Target, a transposase and inactivated derivatives-like protein from Halorhodospira (possibly a single domain of it): MHQEVSPQGRCVRFCLTTHGRHPWLARPEAVQRLRTAFRQVARRRPLVWDAAVVLPDAVHGLWRLPPDDPDPRPRWQAAKAHCTRHLRHWPGLPRGRLWRPGVAWWDVDPEAWREALDHIHWEPVRRGLVGRPEGWRYSSYRRCLAAGLYPAGWSGPQGGA

Starting binder, a nanobody (VHH): EVQLVESGGGVVQPGGSLRLSCAASGFTLGMNAMAWYRQAAGIERELIASIQTVGTIYYVDSVKGRFTISRDNSENTMYLQMNSLRAEDTGLYYCARLSMFEFDYDYWGQGTLVTVSS

The site combines a hydrophobic patch, formed by target L34, F38, W49 and A52, with the arginines R35, R39 and R143. The binder's CDR3 covers this region, while CDR1 lies against target R64 to P66, and CDR2 reaches target D50, R64, W113 and A147 to L149. Residues are numbered sequentially along each chain, not by an antibody scheme. All structures and binding effects described here are computed, and none has been measured. Each variant is made from, and compared with, the best design so far, called the template.

The first variant carries Y58H in CDR2, and predicted affinity rises. The tyrosine rests against target G148, and so does the histidine. A smaller ring may fit more comfortably against the backbone exposed at a glycine, but the unchanged contact does not establish a reason. Y58H becomes part of the template.

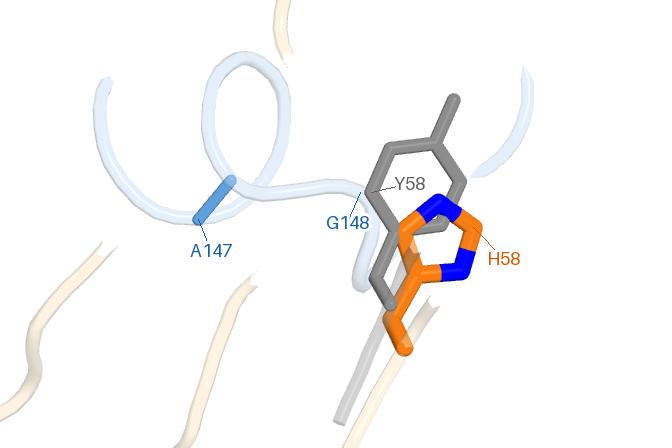
Y58H beside target A147 and G148, with the old side chain in gray, the new one in orange and target residues in blue. Dashes in these pictures mark polar contacts in a single prediction; some don't hold up in repeat predictions, and the text doesn't count them.

With V54D, also in CDR2, predicted affinity falls sharply. The valine lies against target W113, whereas the aspartate variant cannot be placed reliably on the target. A likely explanation is that a carboxylate must shed water to approach the tryptophan's largely nonpolar ring and gets little in return. The template keeps V54.

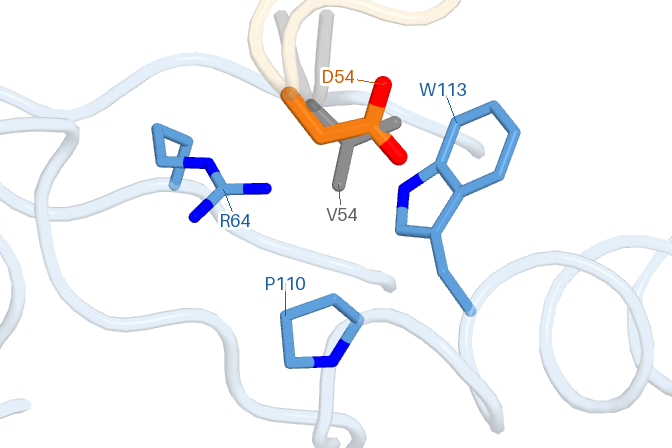
V54D, with the variant laid onto the template's pose, near target R64, P110 and W113.

The CDR3 edit M100H is predicted to diminish binding. Methionine touches target W49, D50, S140 and C144, and histidine retains only D50 and C144. A flexible, nonpolar chain probably follows this surface better than a rigid, polar ring. M100 stays.

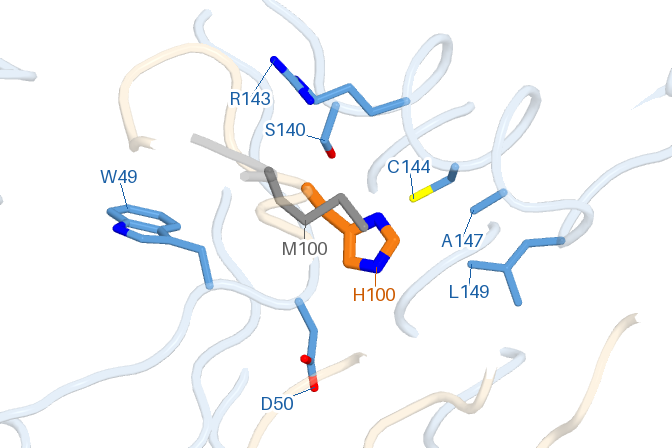
M100H among target W49, D50, S140, R143 and C144.

L98W, near the start of CDR3, leaves predicted affinity about the same. Leucine only grazes target A147, while tryptophan lies against both R143 and A147, and binder H58 also reaches A147. Covering more surface does not necessarily improve a design, and the edit is not carried forward.

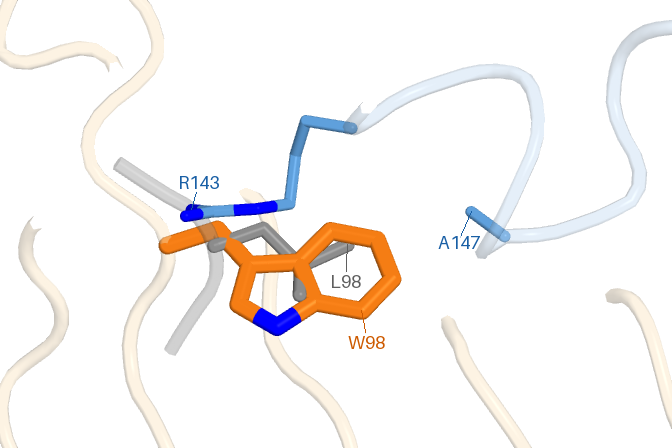
L98W next to target R143 and A147.

Predicted affinity falls steeply with Q52D in CDR2. Glutamine sits against target W113 and L149, and with aspartate the model finds no dependable binding arrangement. The shorter side chain may lose that reach while bringing a charge to hydrophobic neighbours, much as suggested for V54D. The template retains Q52.

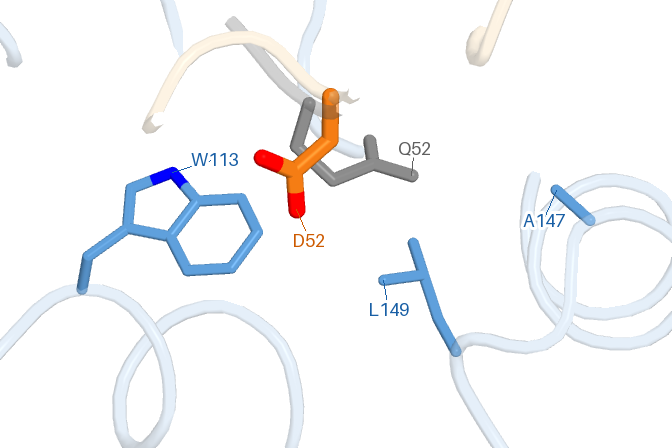
Q52D with target W113, A147 and L149.

The CDR3 edit Y105L makes little difference to predicted binding. Tyrosine and leucine each just brush target R143, which suggests that the position contributes little in this template. Elsewhere, binder N32 loses contact with target V48 at no evident cost. The template is unchanged.

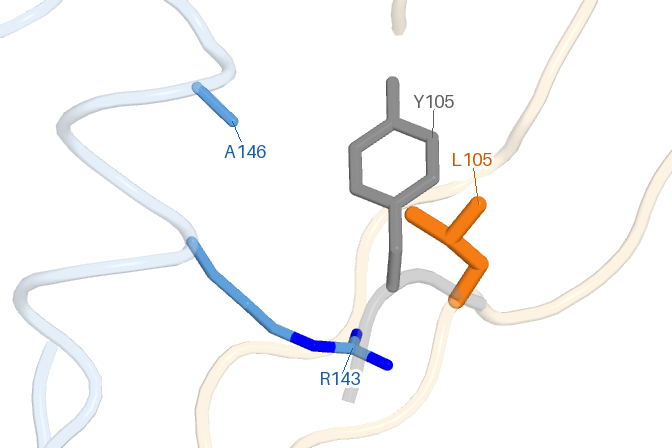
Y105L near target R143 and A146.

When CDR3 takes the edit F103S, predicted affinity falls. In the current template, phenylalanine nestles against target A52, Y138, S139 and S140, whereas serine makes only glancing contact with R35. The binder shifts: its H58, L98 and M100 find new contacts, but M31 leaves target L65 and M100 leaves target D50 and C144. The large ring may help seat the binder in a way that a small, polar side chain cannot. F103 is kept.

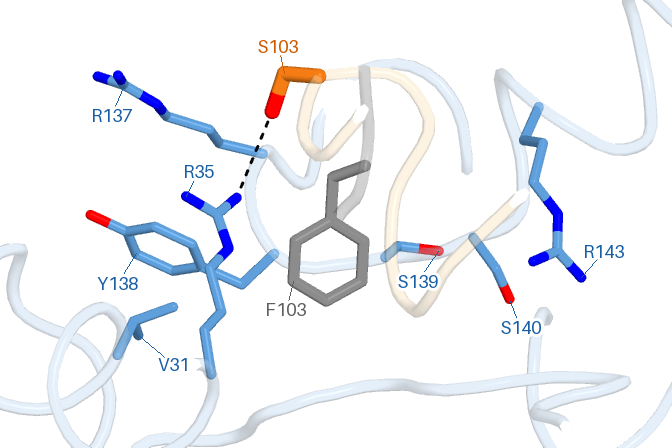
F103S with target V31, R35, R137 to S140 and R143.

In CDR1, N32I is predicted to diminish binding greatly. Asparagine touches target V48, which might seem a natural partner for isoleucine, yet the variant yields no trustworthy pose. Isoleucine branches right beside the backbone and could disturb the loop, although there are no reliable contacts to check this against. The edit is dropped.

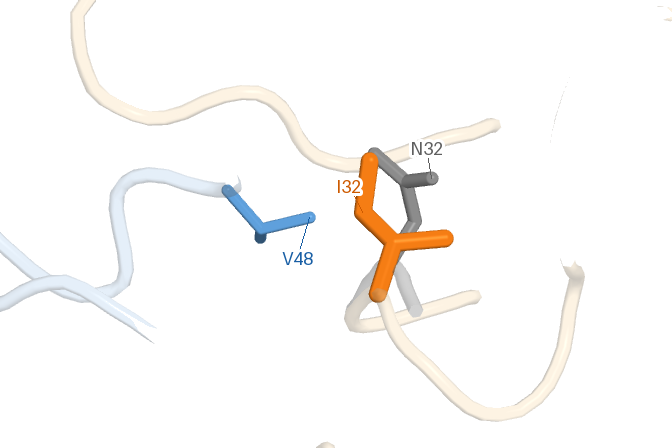
N32I beside target V48.

Back in CDR3, predicted affinity falls with F103I. The ring's contacts with target A52 and Y138 to S140 give way to a light touch on R39. Binder N32 also parts from target V48, and binder E102 loses a backbone hydrogen bond to target R35. Since isoleucine is nonpolar too, the position seems to need phenylalanine's size or flat shape as well as its hydrophobicity. The template again keeps F103.

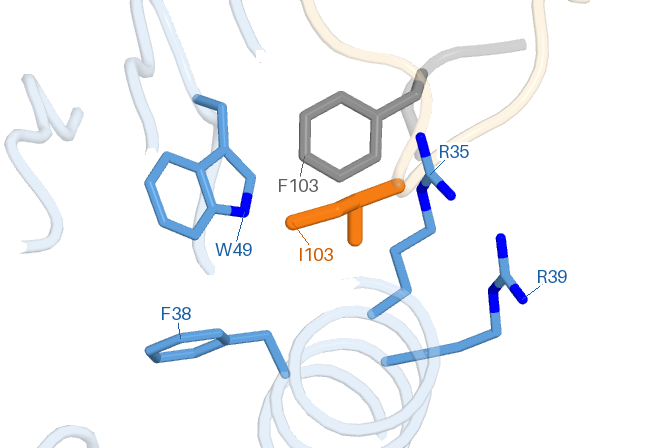
F103I, with the template laid onto the variant's pose, near target R35, F38, R39 and W49.

T53S in CDR2 is predicted to boost binding greatly. Threonine hydrogen-bonds to target D50 and presses against both D50 and R64. Serine directs its hydrogen bond and its packing to R64, and binder M31 gains a contact with target Q8. Removing a methyl group while keeping the hydroxyl may let the neighbouring loops settle more favorably. T53S joins Y58H in the template.

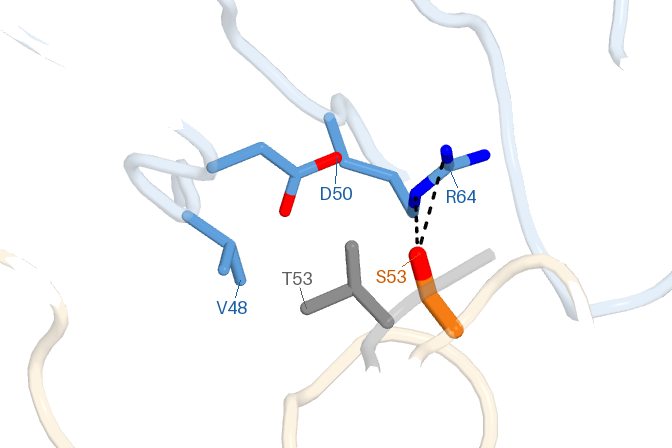
T53S with target V48, D50 and R64.

Predicted affinity rises with the CDR1 edit N32Y. Tyrosine lies against target V48, as asparagine does. Around it, binder M31 gains contact with V48, binder S99 forms a hydrogen bond to target R143 and binder F101 meets target W49, while binder M100 leaves target D50. The benefit may come from the broad ring or from these wider adjustments. Tyrosine is larger than isoleucine, so shape is a likelier explanation than bulk for the N32I result. The template takes on N32Y.

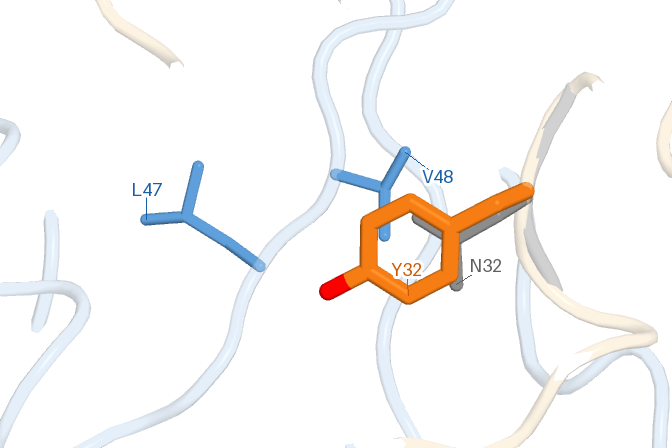
N32Y beside the target's L47 and V48.

With M100Y in CDR3, predicted affinity falls a long way. In this template methionine packs only against target C144, while tyrosine extends to R143, A147 and L149 as well. Binder E102 gains packing against target R35 and binder D106 forms a salt bridge with R143, but binder S99 loses a hydrogen bond to that arginine. Taken with M100H, this suggests that a rigid ring suits the position poorly, however much it touches. Methionine remains.

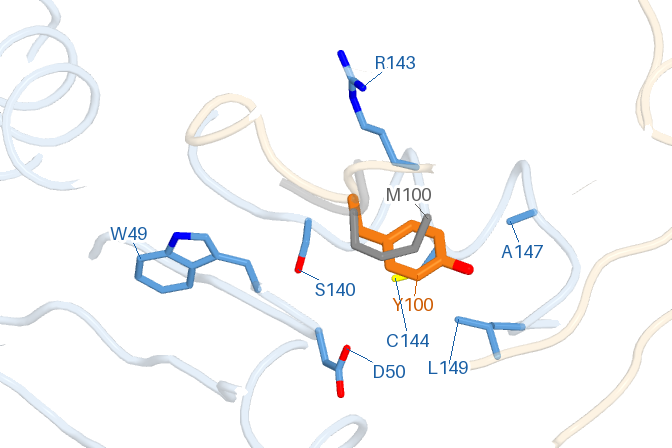
M100Y among target W49, D50, R143, C144, A147 and L149.

The neighbouring edit S99D is predicted to diminish binding severely. Serine holds target R143 through both its backbone and its side chain. Aspartate keeps only the backbone hydrogen bond and forms no salt bridge, despite the opposite charges. The binder moves, bringing its S53 and M100 to target D50 and M100 to R143, while its F101 leaves target S139 and S140 and its E102 loses a backbone bond to target R39. The hydroxyl's geometry appears to matter more here than charge, and S99 stays.

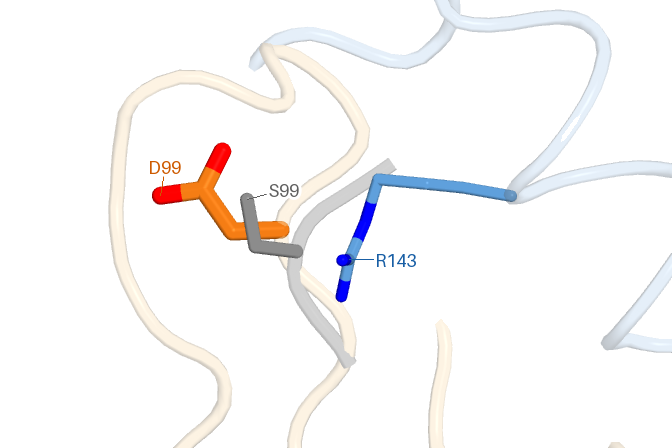
S99D next to target R143.

For F103L in CDR3, predicted affinity falls. The template's ring is by now modelled in the hydrophobic patch, against target V31, L34, R35, F38 and W49, with a backbone hydrogen bond to R39. Leucine gives all this up and merely skims R143. Binder M100 and D106 gain contacts, but the hydrogen bond from binder S99 to target R143 and the salt bridge from binder E102 to target R35 are lost. Like serine and isoleucine, leucine seems unable to stand in for the aromatic ring, and the edit is not kept.

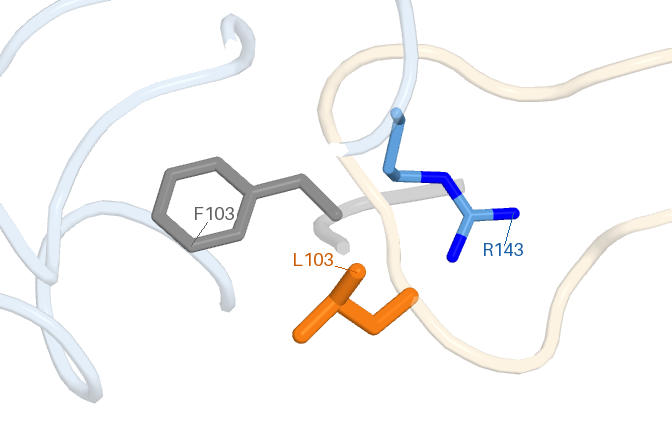
F103L, with the template laid onto the variant's pose, near target R143.

M31Y in CDR1 brings a large fall in predicted affinity. Methionine fits among target Q8, V48, R64, L65 and P66, whereas tyrosine loses V48 and L65 and reaches P67. CDR3 changes too: although binder M100, E102 and D106 gain contacts, S99 and F103 lose hydrogen bonds and F101 leaves target W49. The stiff ring probably cannot follow methionine's path, and the strain may spread across the interface. The template keeps M31.

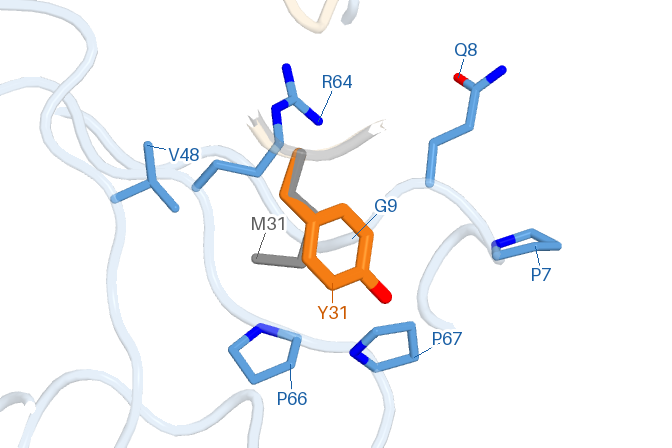
M31Y among target Q8, V48, R64, P66 and P67.

In CDR2, S53E is predicted to diminish binding drastically. Serine touches and hydrogen-bonds to target R64. Glutamate could in principle pair with that arginine, but no convincing pose emerges. Its length may crowd a position where serine already outperforms threonine, and its charge may be repelled by target D50. S53 is retained.

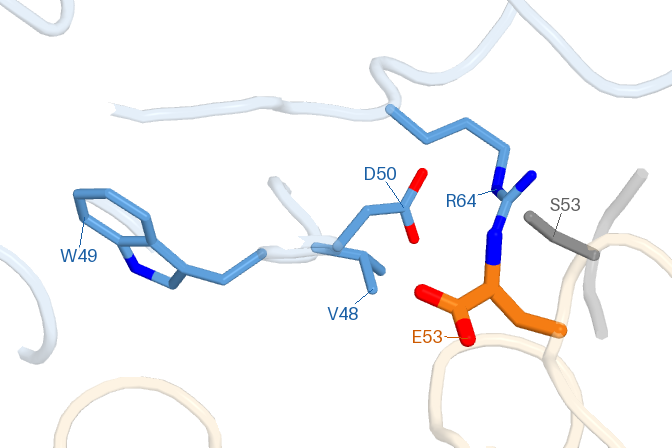
S53E with target V48, W49, D50 and R64.

Predicted affinity holds roughly steady with E102D in CDR3. Both acids form a salt bridge with target R35 and a backbone hydrogen bond to R39. Aspartate adds a backbone bond to R35, and binder M100 reaches target A147, without clear benefit. Either length seems acceptable when the charge pairing survives, and the template keeps E102.

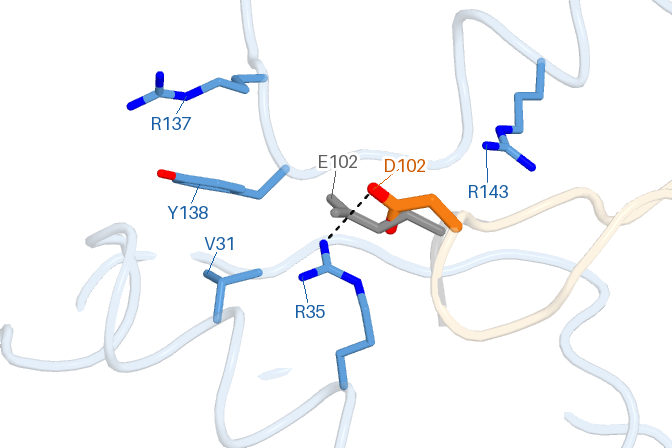
E102D with target V31, R35, R137, Y138 and R143.

The best design overall combines N32Y, T53S and Y58H, and its predicted affinity is far above that of the starting nanobody.

Its sequence is: EVQLVESGGGVVQPGGSLRLSCAASGFTLGMYAMAWYRQAAGIERELIASIQSVGTIHYVDSVKGRFTISRDNSENTMYLQMNSLRAEDTGLYYCARLSMFEFDYDYWGQGTLVTVSS

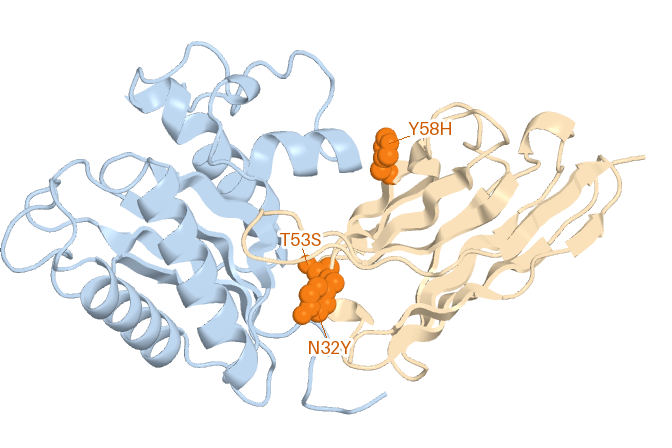
The whole final complex, with the target in pale blue, the binder in pale orange and the side chains from N32Y, T53S and Y58H as orange spheres.

Against this target, the predictions favor a CDR3 that brings aromatic rings to the hydrophobic surface and polar partners to the arginines. In the final, confidently modelled interface, binder F103 covers target V31, L34, R35, F38 and W49, while binder F101, which no variant tests, lies on W49, A52, S139 and S140. These rings have roughly traded places since the starting model, so their exact seats are less certain than the preference for phenylalanine at 103. Alongside them, the binder does best with serine at 99 for target R143, flexible methionine at 100 for target C144, and either acid at 102 for target R35.

In the other loops, the predictions favor methionine at 31 and tyrosine at 32 around target V48, a small serine at 53 facing target R64, and histidine at 58 over target G148. Uncharged Q52 and V54 on the binder suit the surface at target W113. The changes they disfavor are acids at binder positions 52, 53, 54 and 99, rings in place of M31 or M100, isoleucine at 32, and smaller, nonaromatic side chains at 103. Throughout, fit appears to count for more than added contact or a nearby opposite charge.